Minibinder design against a response regulator transcription factor from Pseudomonadota

Target, response regulator transcription factor: MRVLIVDDHRIVASGCRALFADDPEIDILEAPDAESGEREFSERHPDICVLDINLPTVSGFELARRLLARDASARIIMFSMNDDPVFAARAIEVGA
Starting minibinder, the first baseline: QPYLNIAVITKDDGKYNVTVARVDPNKPEGLVVTAKGKEPIYLAAFVTKDGKGAHLVVSADKDKARKKIEEAHAKYNQ

The predicted pose of the binder on its target:
């Protein structure tokens, strides 16, 4: 299984790598920004994408829109640490 | 209280499916990620009690995802 992580902060990527370090079934792809993330998505065909909301220049929600526009079968996980009172509303707006 | 907000976003027949979950340090949460024509992926997550980290496991095997996240939760939140 191939997991693309798009995150310009290493906290989530480090946590995911620690849990997957000894799992030969999991292949982790990392991208530090939306442009790199779109390239890896198109070239490597990840099974699932894990996106941080706060990316340089483009929000993770906008990246999610772009990936789903390229491939309607894309599976996107968005995450936010801490108190983000508008997170659910922003996630739903991806579909608007 | 430290939380991890998770949204799972997929598209089916031109419609978006959005599932939102909130994960706290007291228990791991599990979600199923589906898409038309693809096998399901199982997601498990928890937040560390200090609120400074999150752990996320994905697997095609539900039991493997559960075991990994339970082991990590016990290790990091003891």
């Amino acid at each position: 299984m191939r997991v693309l992580i798009v995150d310009d902060h290493r906290i989530v990527a480090s946590g995911c790598r620690a849990l997957f370090a000894d799992d030969p079934e999991i292949d982790i792809l990392e991208a530090p920004d939306a442009e790199s993330g779109e390239r890896e998505f198109s070239e490597r065909h990840p099974d699932i994408c894990v996106l941080d909301i706060n990316l340089p220049t483009v929000s993770g929600f906008e990246l999610a829109r772009r990936l789903l526009a390229r491939d309607a079968s894309a599976r996107i996980i968005m995450f936010s640490m801490n108190d983000d009172p508008v997170f659910a509303a922003r996630a739903i707006e991806v579909g608007a | 209280q430290p939380y991890l907000n998770i949204a799972v976003i997929t598209k089916d027949d031109g419609k978006y499916n959005v599932t939102v979950a909130r994960v706290d340090p007291n228990k791991p949460e599990g979600l199923v990620v589906t898409a038309k024509g693809k096998e399901p992926i199982y997601l498990a997550a928890f937040v560390t009690k200090d609120g400074k980290g999150a752990h996320l496991v994905v697997s095609a095997d539900k039991d493997k995802a559960r075991k990994k996240i339970e082991e990590a939760h016990a290790k990091y939140n003891q």

The structures here are modelled and not measured, and each effect on binding is likewise a computed call, resting on how a structure prediction model rated the interface.

1. The first step pairs I9→Y with K68→F. I9, on the binder's first strand, pairs backbone to backbone with target I76 and sits against target V94. K68, on the helix, forms a salt bridge with target D22 and hydrogen-bonds to the backbone of target L19. In comparison to the baseline, the binder carrying both mutations shows a predicted loss of affinity for the target, so the baseline stays. Y9 keeps the strand pairing and spreads over target L68, M78, A91, V94 and G95, while F68 only rests on target L19. The likely cost is the lost charge pairing, since phenylalanine cannot replace lysine beside an acidic residue.

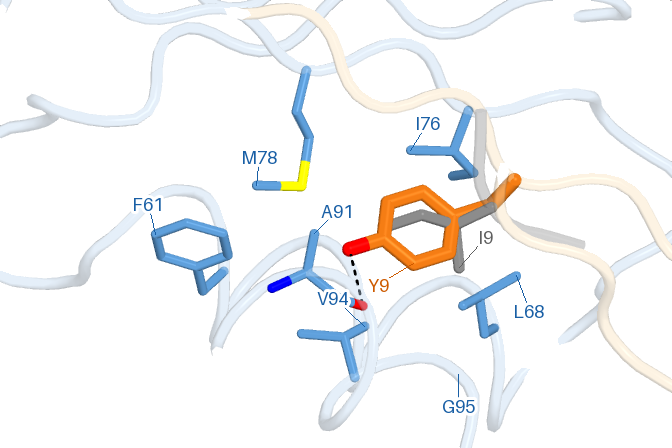
Close-up of I9→Y, with the old side chain in gray, the new one in orange and target residues F61, L68, I76, M78, A91, V94 and G95 in blue. Dashes in these pictures mark polar contacts in a single prediction; the text goes by what most predictions agree on, which may be fewer bonds.

2. Next come Y3→Q, in the loop before the first strand, and I6→R, on that strand. Y3 lies lightly against target S80, M81 and N82, and I6 is near target I77, M78 and F87 without much contact. Together, Y3→Q and I6→R seem to diminish the predicted affinity severely, and the baseline is unchanged. The model no longer settles on a placement for the binder, so there are no new contacts to read. A plausible reason is the charge of arginine, which is poorly suited to such hydrophobic surroundings.

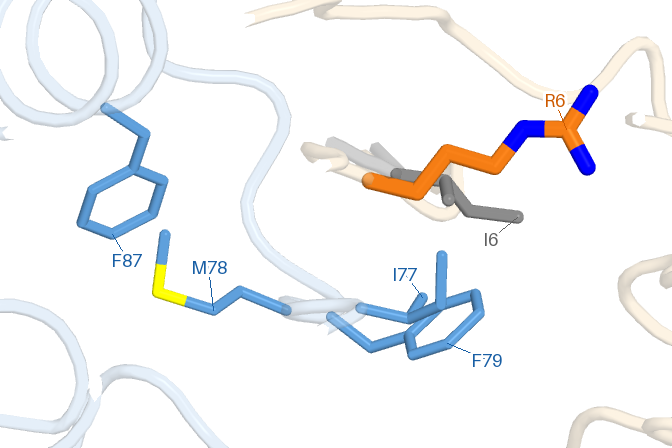
Close-up of I6→R, with target residues I77, M78, F79 and F87.

3. This step changes two more residues on the first strand, L4→R and K11→R. L4 packs against target F79 and M81, and K11 lies against target A72. If the binder takes on both mutations, its engagement with the target will likely be badly impaired, and the baseline is kept. Again no reliable pose comes back. K11→R keeps its positive charge, so the more likely culprit is L4→R, which puts a charge where a greasy side chain met phenylalanine and methionine. The pair was not separated, though.

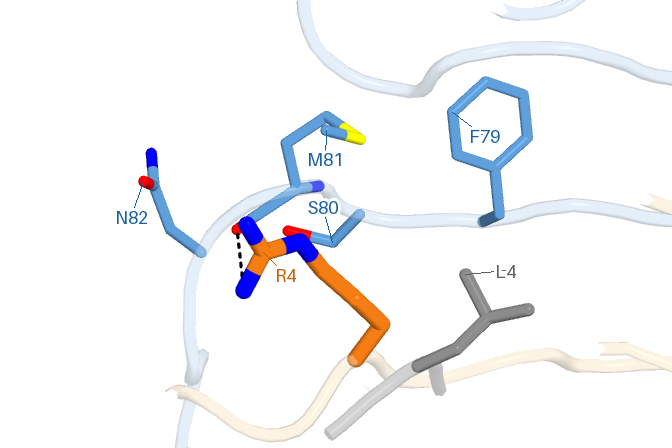
Close-up of L4→R, with target residues F79, S80, M81 and N82.

4. The mutations are A7→L on the first strand and L43→F on the fourth. A7 pairs through its backbone with target M78 and touches target F87, while L43 packs on target I77. In comparison to the baseline, the binder carrying A7→L and L43→F shows a predicted loss of affinity, and it is set aside. Yet L7 keeps the backbone pairing and adds contact with target F61 and A91, and F43 still packs on I77. The direct contacts therefore don't explain the result. Crowding by the larger side chains is one possibility.

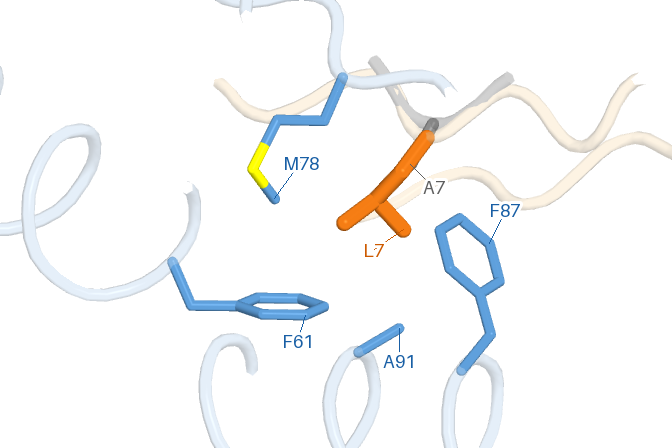
Close-up of A7→L, with target residues F61, M78, F87 and A91.

5. I9→L returns to the first strand, alongside S59→A at the end of the fifth. I9 is still paired with target I76 and packed on target V94, and S59 only grazes target M1. I9→L and S59→A together seem to leave the predicted affinity intact, and the baseline is not replaced. L9 holds the same backbone pairing and touches target M78 as well as V94, while A59 sits much as the serine did. Leucine and isoleucine are similar in size and greasiness, which probably explains why the swap is tolerated.

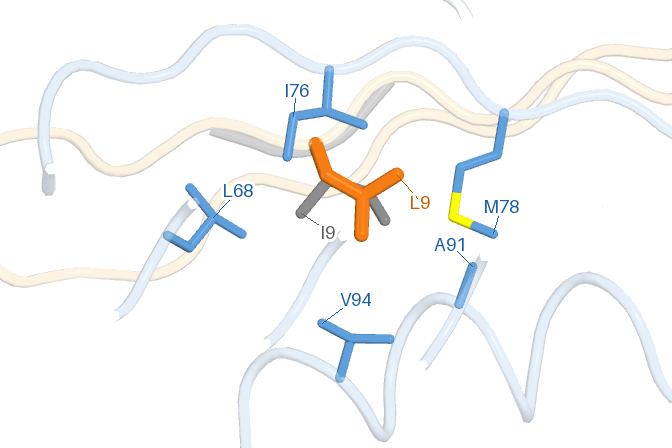
Close-up of I9→L, with target residues L68, I76, M78, A91 and V94.

6. Here A35→Q, in the loop after the third strand, joins V47→P on the fourth strand. A35 rests on target R75, and V47 packs on target M81. If the binder takes on both, its engagement with the target will likely be enhanced, and this design becomes the new baseline. Q35 now hydrogen-bonds to the backbone of target S73 and packs on S73 and R75, whereas P47 has no lasting contact. The gain may well come from the polar reach of glutamine, which alanine lacks, but the two mutations were made together.

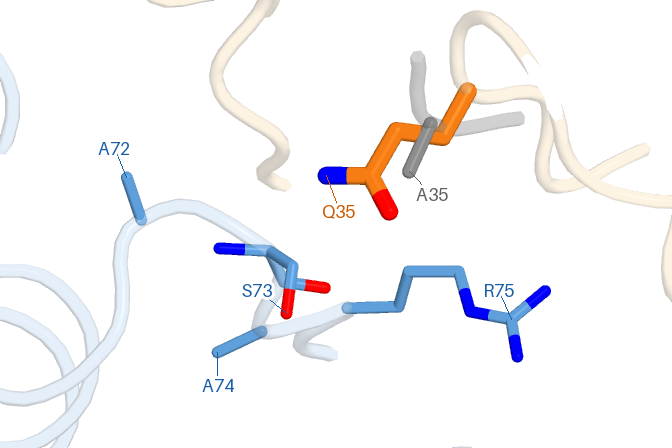
Close-up of A35→Q, with target residues A72, S73, A74 and R75.

7. V18→I, on the second strand, is combined with K64→P on the helix. V18 packs on target A91 and I92, and K64 forms a salt bridge with target D23. In comparison to the baseline, the binder with V18→I and K64→P shows a predicted loss of affinity, and the baseline stands. I18 keeps both of valine's contacts, but P64 has none that lasts. The loss probably lies with K64→P, as proline has no charge to offer target D23.

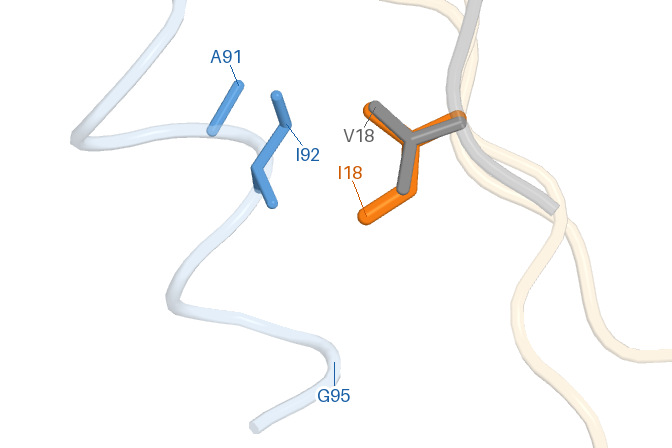
Close-up of V18→I, with target residues A91, I92 and G95.

8. The mutations are V8→D on the first strand and L56→Q on the fifth. V8 only brushes target I76, while L56 is packed against target V12 and V50. V8→D and L56→Q seem to diminish the predicted affinity drastically, and neither is carried forward. The model gives no dependable pose. Both changes put polar groups beside hydrophobic target residues, which is a likely reason, though the share of each is unknown.

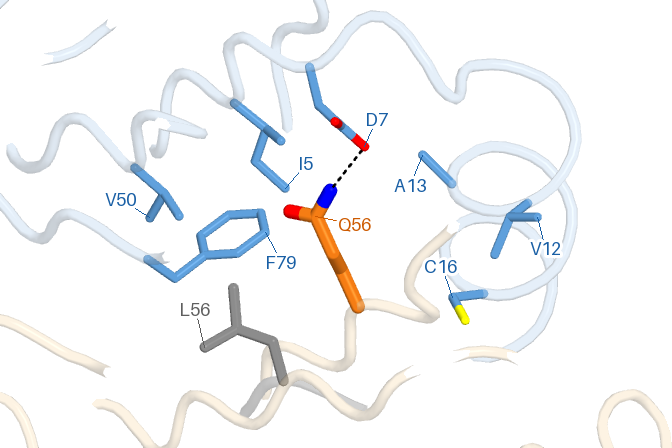
Close-up of L56→Q, with target residues I5, D7, V12, A13, C16, V50 and F79.

9. G53→E, in the loop before the fifth strand, comes with V58→L on that strand. G53 is close to target I11 and M81 but makes little of either, and V58 packs on target M1 and V3. If the binder takes on G53→E and V58→L, its engagement with the target will likely be enhanced, and the pair enters the baseline. L58 packs on target V3 and I48, and E53 comes near target S14. Elsewhere, binder A54 gains a backbone pairing with target I11. Leucine's extra size may suit this greasy patch, but G53→E could also contribute.

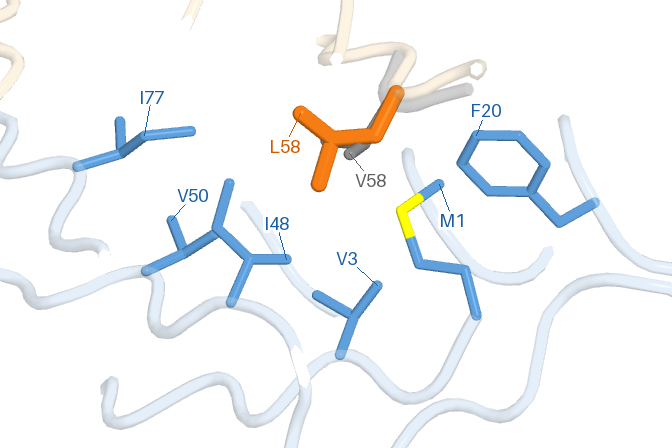
Close-up of V58→L, with target residues M1, V3, F20, I48, V50 and I77.

10. Y16→P, on the second strand, is made together with H55→F on the fifth. Y16 packs on target L68 and G95, while H55 lies loosely by target G15 and L19. In comparison to the baseline, the binder carrying Y16→P and H55→F shows a predicted gain in affinity, and it becomes the new baseline. P16 retains only the contact with target G95, although binder K11 now covers target L68. F55 packs firmly on target G15 and L19. That greasy aromatic contact may drive the gain, though Y16→P is not ruled out.

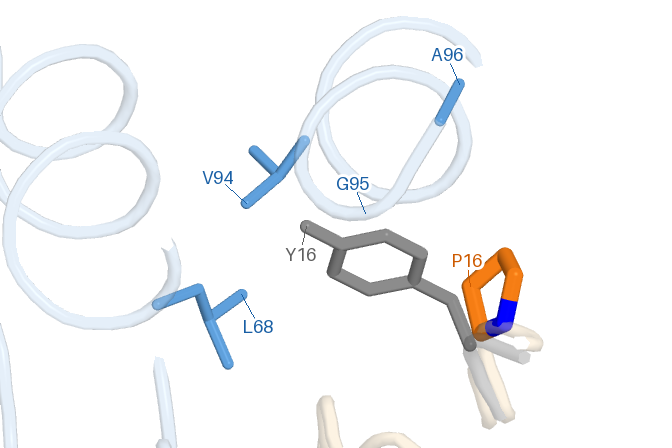
Close-up of Y16→P, with target residues L68, V94, G95 and A96.

11. This step tries K38→N, in the loop before the fourth strand, and I41→T on that strand. K38 hydrogen-bonds to the backbone of target S73 and lies along target R75, despite their like charges. I41 packs on target M1 and I48. K38→N and I41→T seem to diminish the predicted affinity, so the baseline is retained. T41 keeps both of isoleucine's contacts, but N38 holds on to nothing. Asparagine is shorter than lysine, and the lost reach is the likelier cause.

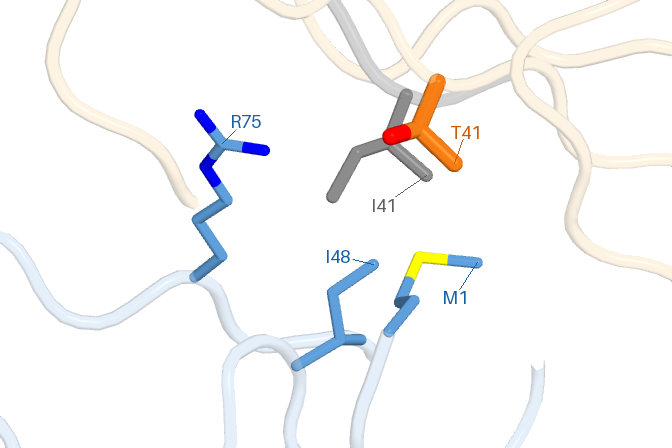
Close-up of I41→T, with target residues M1, I48 and R75.

12. Q35→P is tried with P47→V, which restores the starting residue at position 47. Q35 hydrogen-bonds to the backbone of target S73 and packs on S73 and R75, and P47 now packs on target M81. If the binder takes on both, its engagement with the target will likely be severely impaired, and the baseline holds. P35 lands against target M1, D47 and I48 instead, while V47 still meets M81. Proline's side chain cannot make the hydrogen bond that glutamine made, which probably accounts for part of the loss.

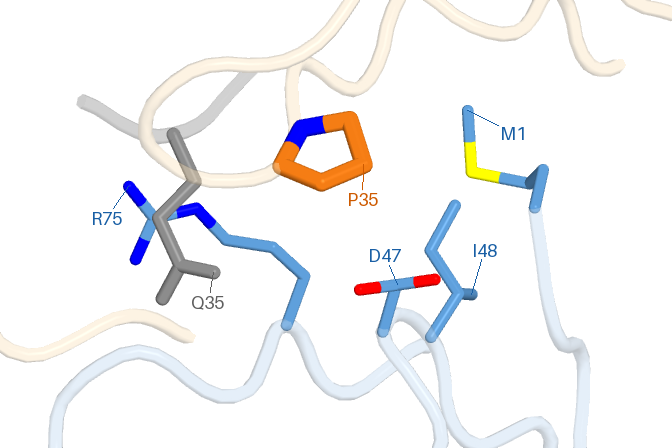
Close-up of Q35→P, with the old binder laid onto the new pose and target residues M1, D47, I48 and R75.

13. The mutations are N5→Y on the first strand and Q35→L in the loop. N5 pairs with target S80 through its backbone, hydrogen-bonds to the backbone of target N82 and packs on target F87. Q35 has the contacts with target S73 and R75 described above. In comparison to the baseline, the binder with N5→Y and Q35→L shows a predicted loss of affinity, and it is dropped. Y5 keeps the strand pairing and finds a hydrogen bond to target D83, but L35 hardly meets R75. Leucine's lack of a polar group is a reasonable suspect.

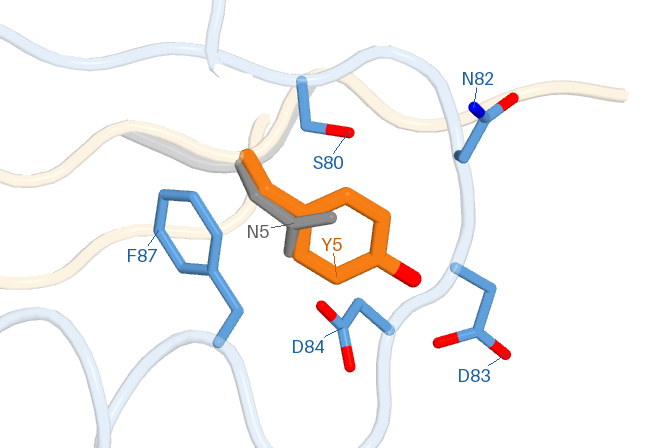
Close-up of N5→Y, with target residues S80, N82, D83, D84 and F87.

14. Y3→N is paired with P47→F. Y3 now forms a backbone pairing with target N82, and P47 packs on target M81. Y3→N and P47→F seem to diminish the predicted affinity greatly, leaving the baseline as it was. N3 only skims target S80 to D83 without the backbone pairing, and F47 makes no stable contact. The binder thus loosens its hold at M81 and N82, which fits the result, but the contacts don't show which mutation matters more.

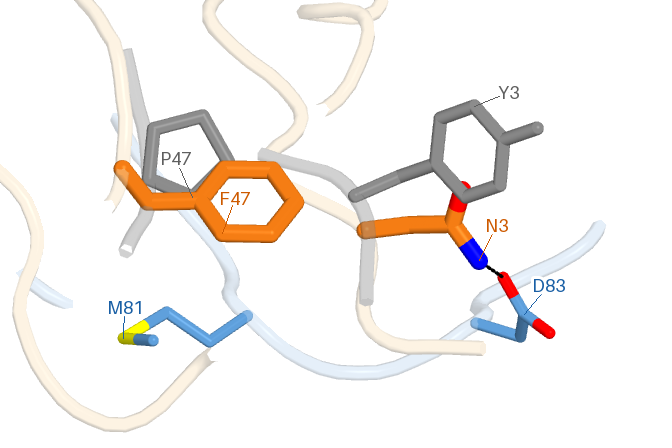
Close-up of Y3→N and P47→F, with target residues M81 and D83.

15. P2→T, near the start of the chain, goes with L58→V, which brings back the original valine. P2 barely reaches target N82, while L58 packs on target V3, I48 and I77. If the binder takes on P2→T and L58→V, its engagement with the target will likely be heavily impaired, and the baseline remains. T2 packs on target M81, but V58 keeps only V3, and the whole pose shifts. Valine is smaller than leucine and probably fills this greasy patch less well.

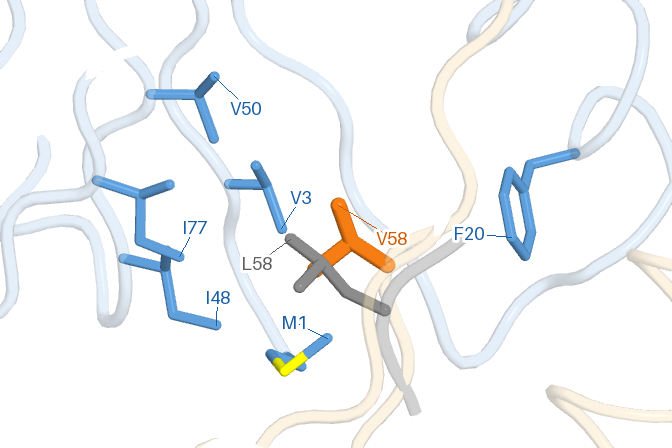
Close-up of L58→V, with target residues M1, V3, F20, I48, V50 and I77.

16. I41→T appears again, this time with E53→Q. I41 packs on target M1 and I48, and E53 hydrogen-bonds to target S14. In comparison to the baseline, the binder carrying I41→T and E53→Q shows no real change in predicted affinity, so the baseline is not replaced. T41 still touches M1 and I48, and Q53 still bonds to S14. Glutamine is close to glutamate in size and also polar, so the negative charge seems to matter little here.

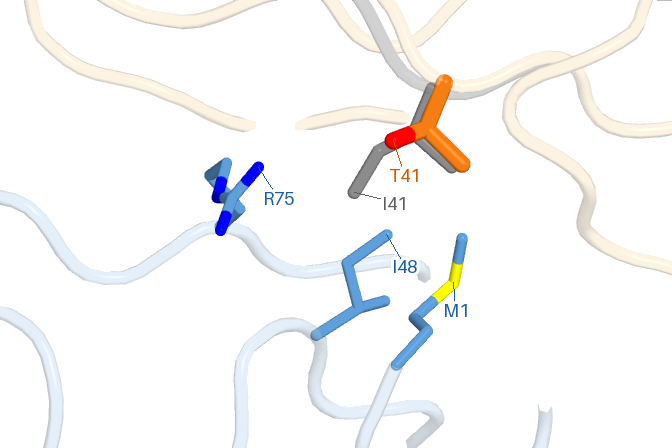
Close-up of I41→T, with target residues M1, I48 and R75.

17. Q35→P is tested once more, now with F55→L. Q35 holds the backbone of target S73, and F55 packs on target G15 and L19. Q35→P and F55→L seem to diminish the predicted affinity, and the baseline is kept. P35 again sits by target M1, D47 and I48, and L55 reaches only L19. Binder D12 gains a salt bridge with target R75, evidently too little to compensate. The missing hydrogen bond from Q35 is again a likely factor, with the loss of the aromatic ring as another candidate.

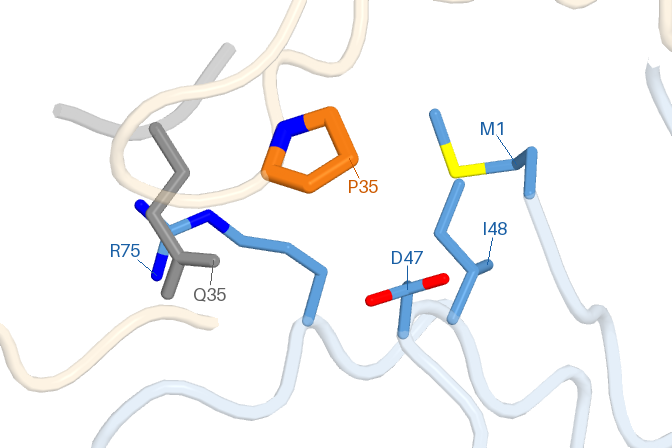
Close-up of Q35→P, with the old binder laid onto the new pose and target residues M1, D47, I48 and R75.

18. I41→N on the fourth strand accompanies A54→L on the fifth. I41 packs on target M1 and I48, and A54 pairs backbone to backbone with target I11. If the binder takes on I41→N and A54→L, its engagement with the target will likely be impaired, and the baseline stays put. N41 keeps its two neighbors. L54 packs on target V12 and F79 but loses the pairing with I11. Leucine's bulk may have forced that exchange, although the polar N41 could also play a part.

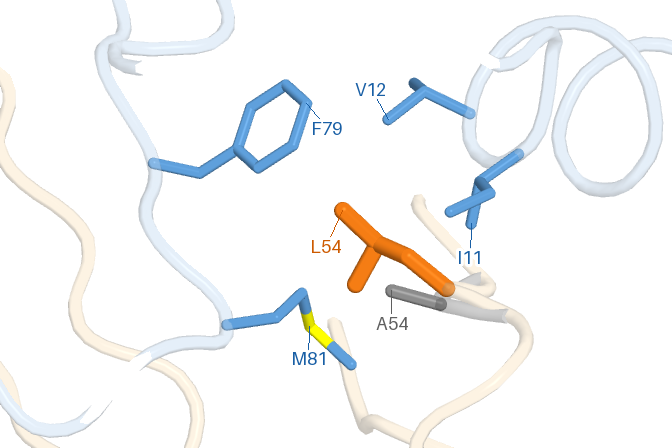
Close-up of A54→L, with target residues I11, V12, F79 and M81.

19. L4→F is tried with S59→A. L4 packs on target F79 and M81, and S59 merely grazes target M1. In comparison to the baseline, the binder carrying L4→F and S59→A shows a predicted loss of affinity, and the baseline is unchanged. F4 still covers F79 and M81 and adds S80, but binder P47 lets go of M81 and A54 loses its pairing with I11. S59→A did no harm beside I9→L, so suspicion falls on the larger ring at position 4.

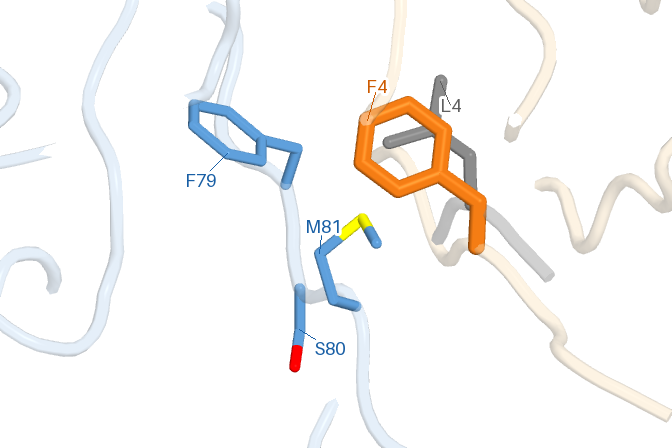
Close-up of L4→F, with target residues F79, S80 and M81.

The best design is therefore the baseline set at step 10, which carries Y16→P, A35→Q, V47→P, G53→E, H55→F and V58→L. Its predicted affinity is far better than that of the starting design.

Final design: QPYLNIAVITKDDGKPNVTVARVDPNKPEGLVVTQKGKEPIYLAAFPTKDGKEAFLVLSADKDKARKKIEEAHAKYNQ

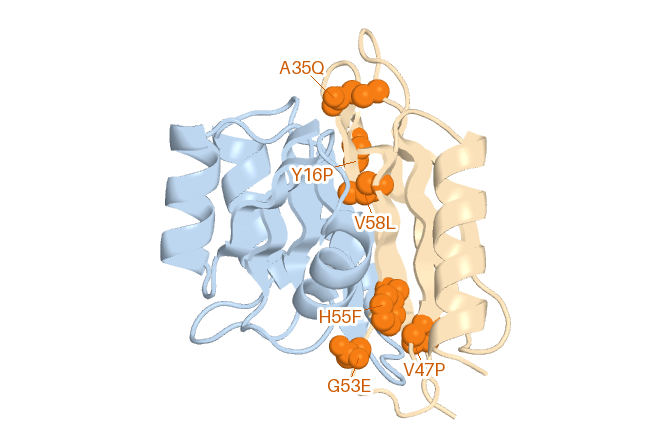
The whole final complex, with the target in pale blue, the binder in pale orange and the side chains that differ from the start as orange spheres.

What this target wants from a binder

The predictions favor a first strand that pairs with the target's edge strand from I76 to S80, with modest greasy side chains facing it. Leucine is the best residue tried at position 4, where arginine and phenylalanine both came with losses. Position 9 accepts isoleucine or leucine, and alanine at 7 fared better than leucine did in its one pairing.

On the fifth strand, the predictions favor leucine at 56 and 58, against the target's hydrophobic core-facing patch around V3, I48 and V50, and phenylalanine at 55 against L19. Alanine at 54 leaves room for the backbone pairing with I11. Position 41 tolerates threonine, at least beside E53→Q.

Polar side chains pay off at the rim. Glutamine at 35 reaches the backbone of target S73, and alanine, proline and leucine there all ranked lower, always with a second mutation present. Lysine at 38 works the same area. Lysines at 64 and 68 suit the acidic stretch around D22 and D23, and replacing either came with a loss.

What to avoid, on these predictions, is charge or strong polarity facing the greasy center, extra bulk at positions 4, 7 and 54, and loss of the helix lysines. Most mutations were tested in pairs, so these lessons are leads and not proofs.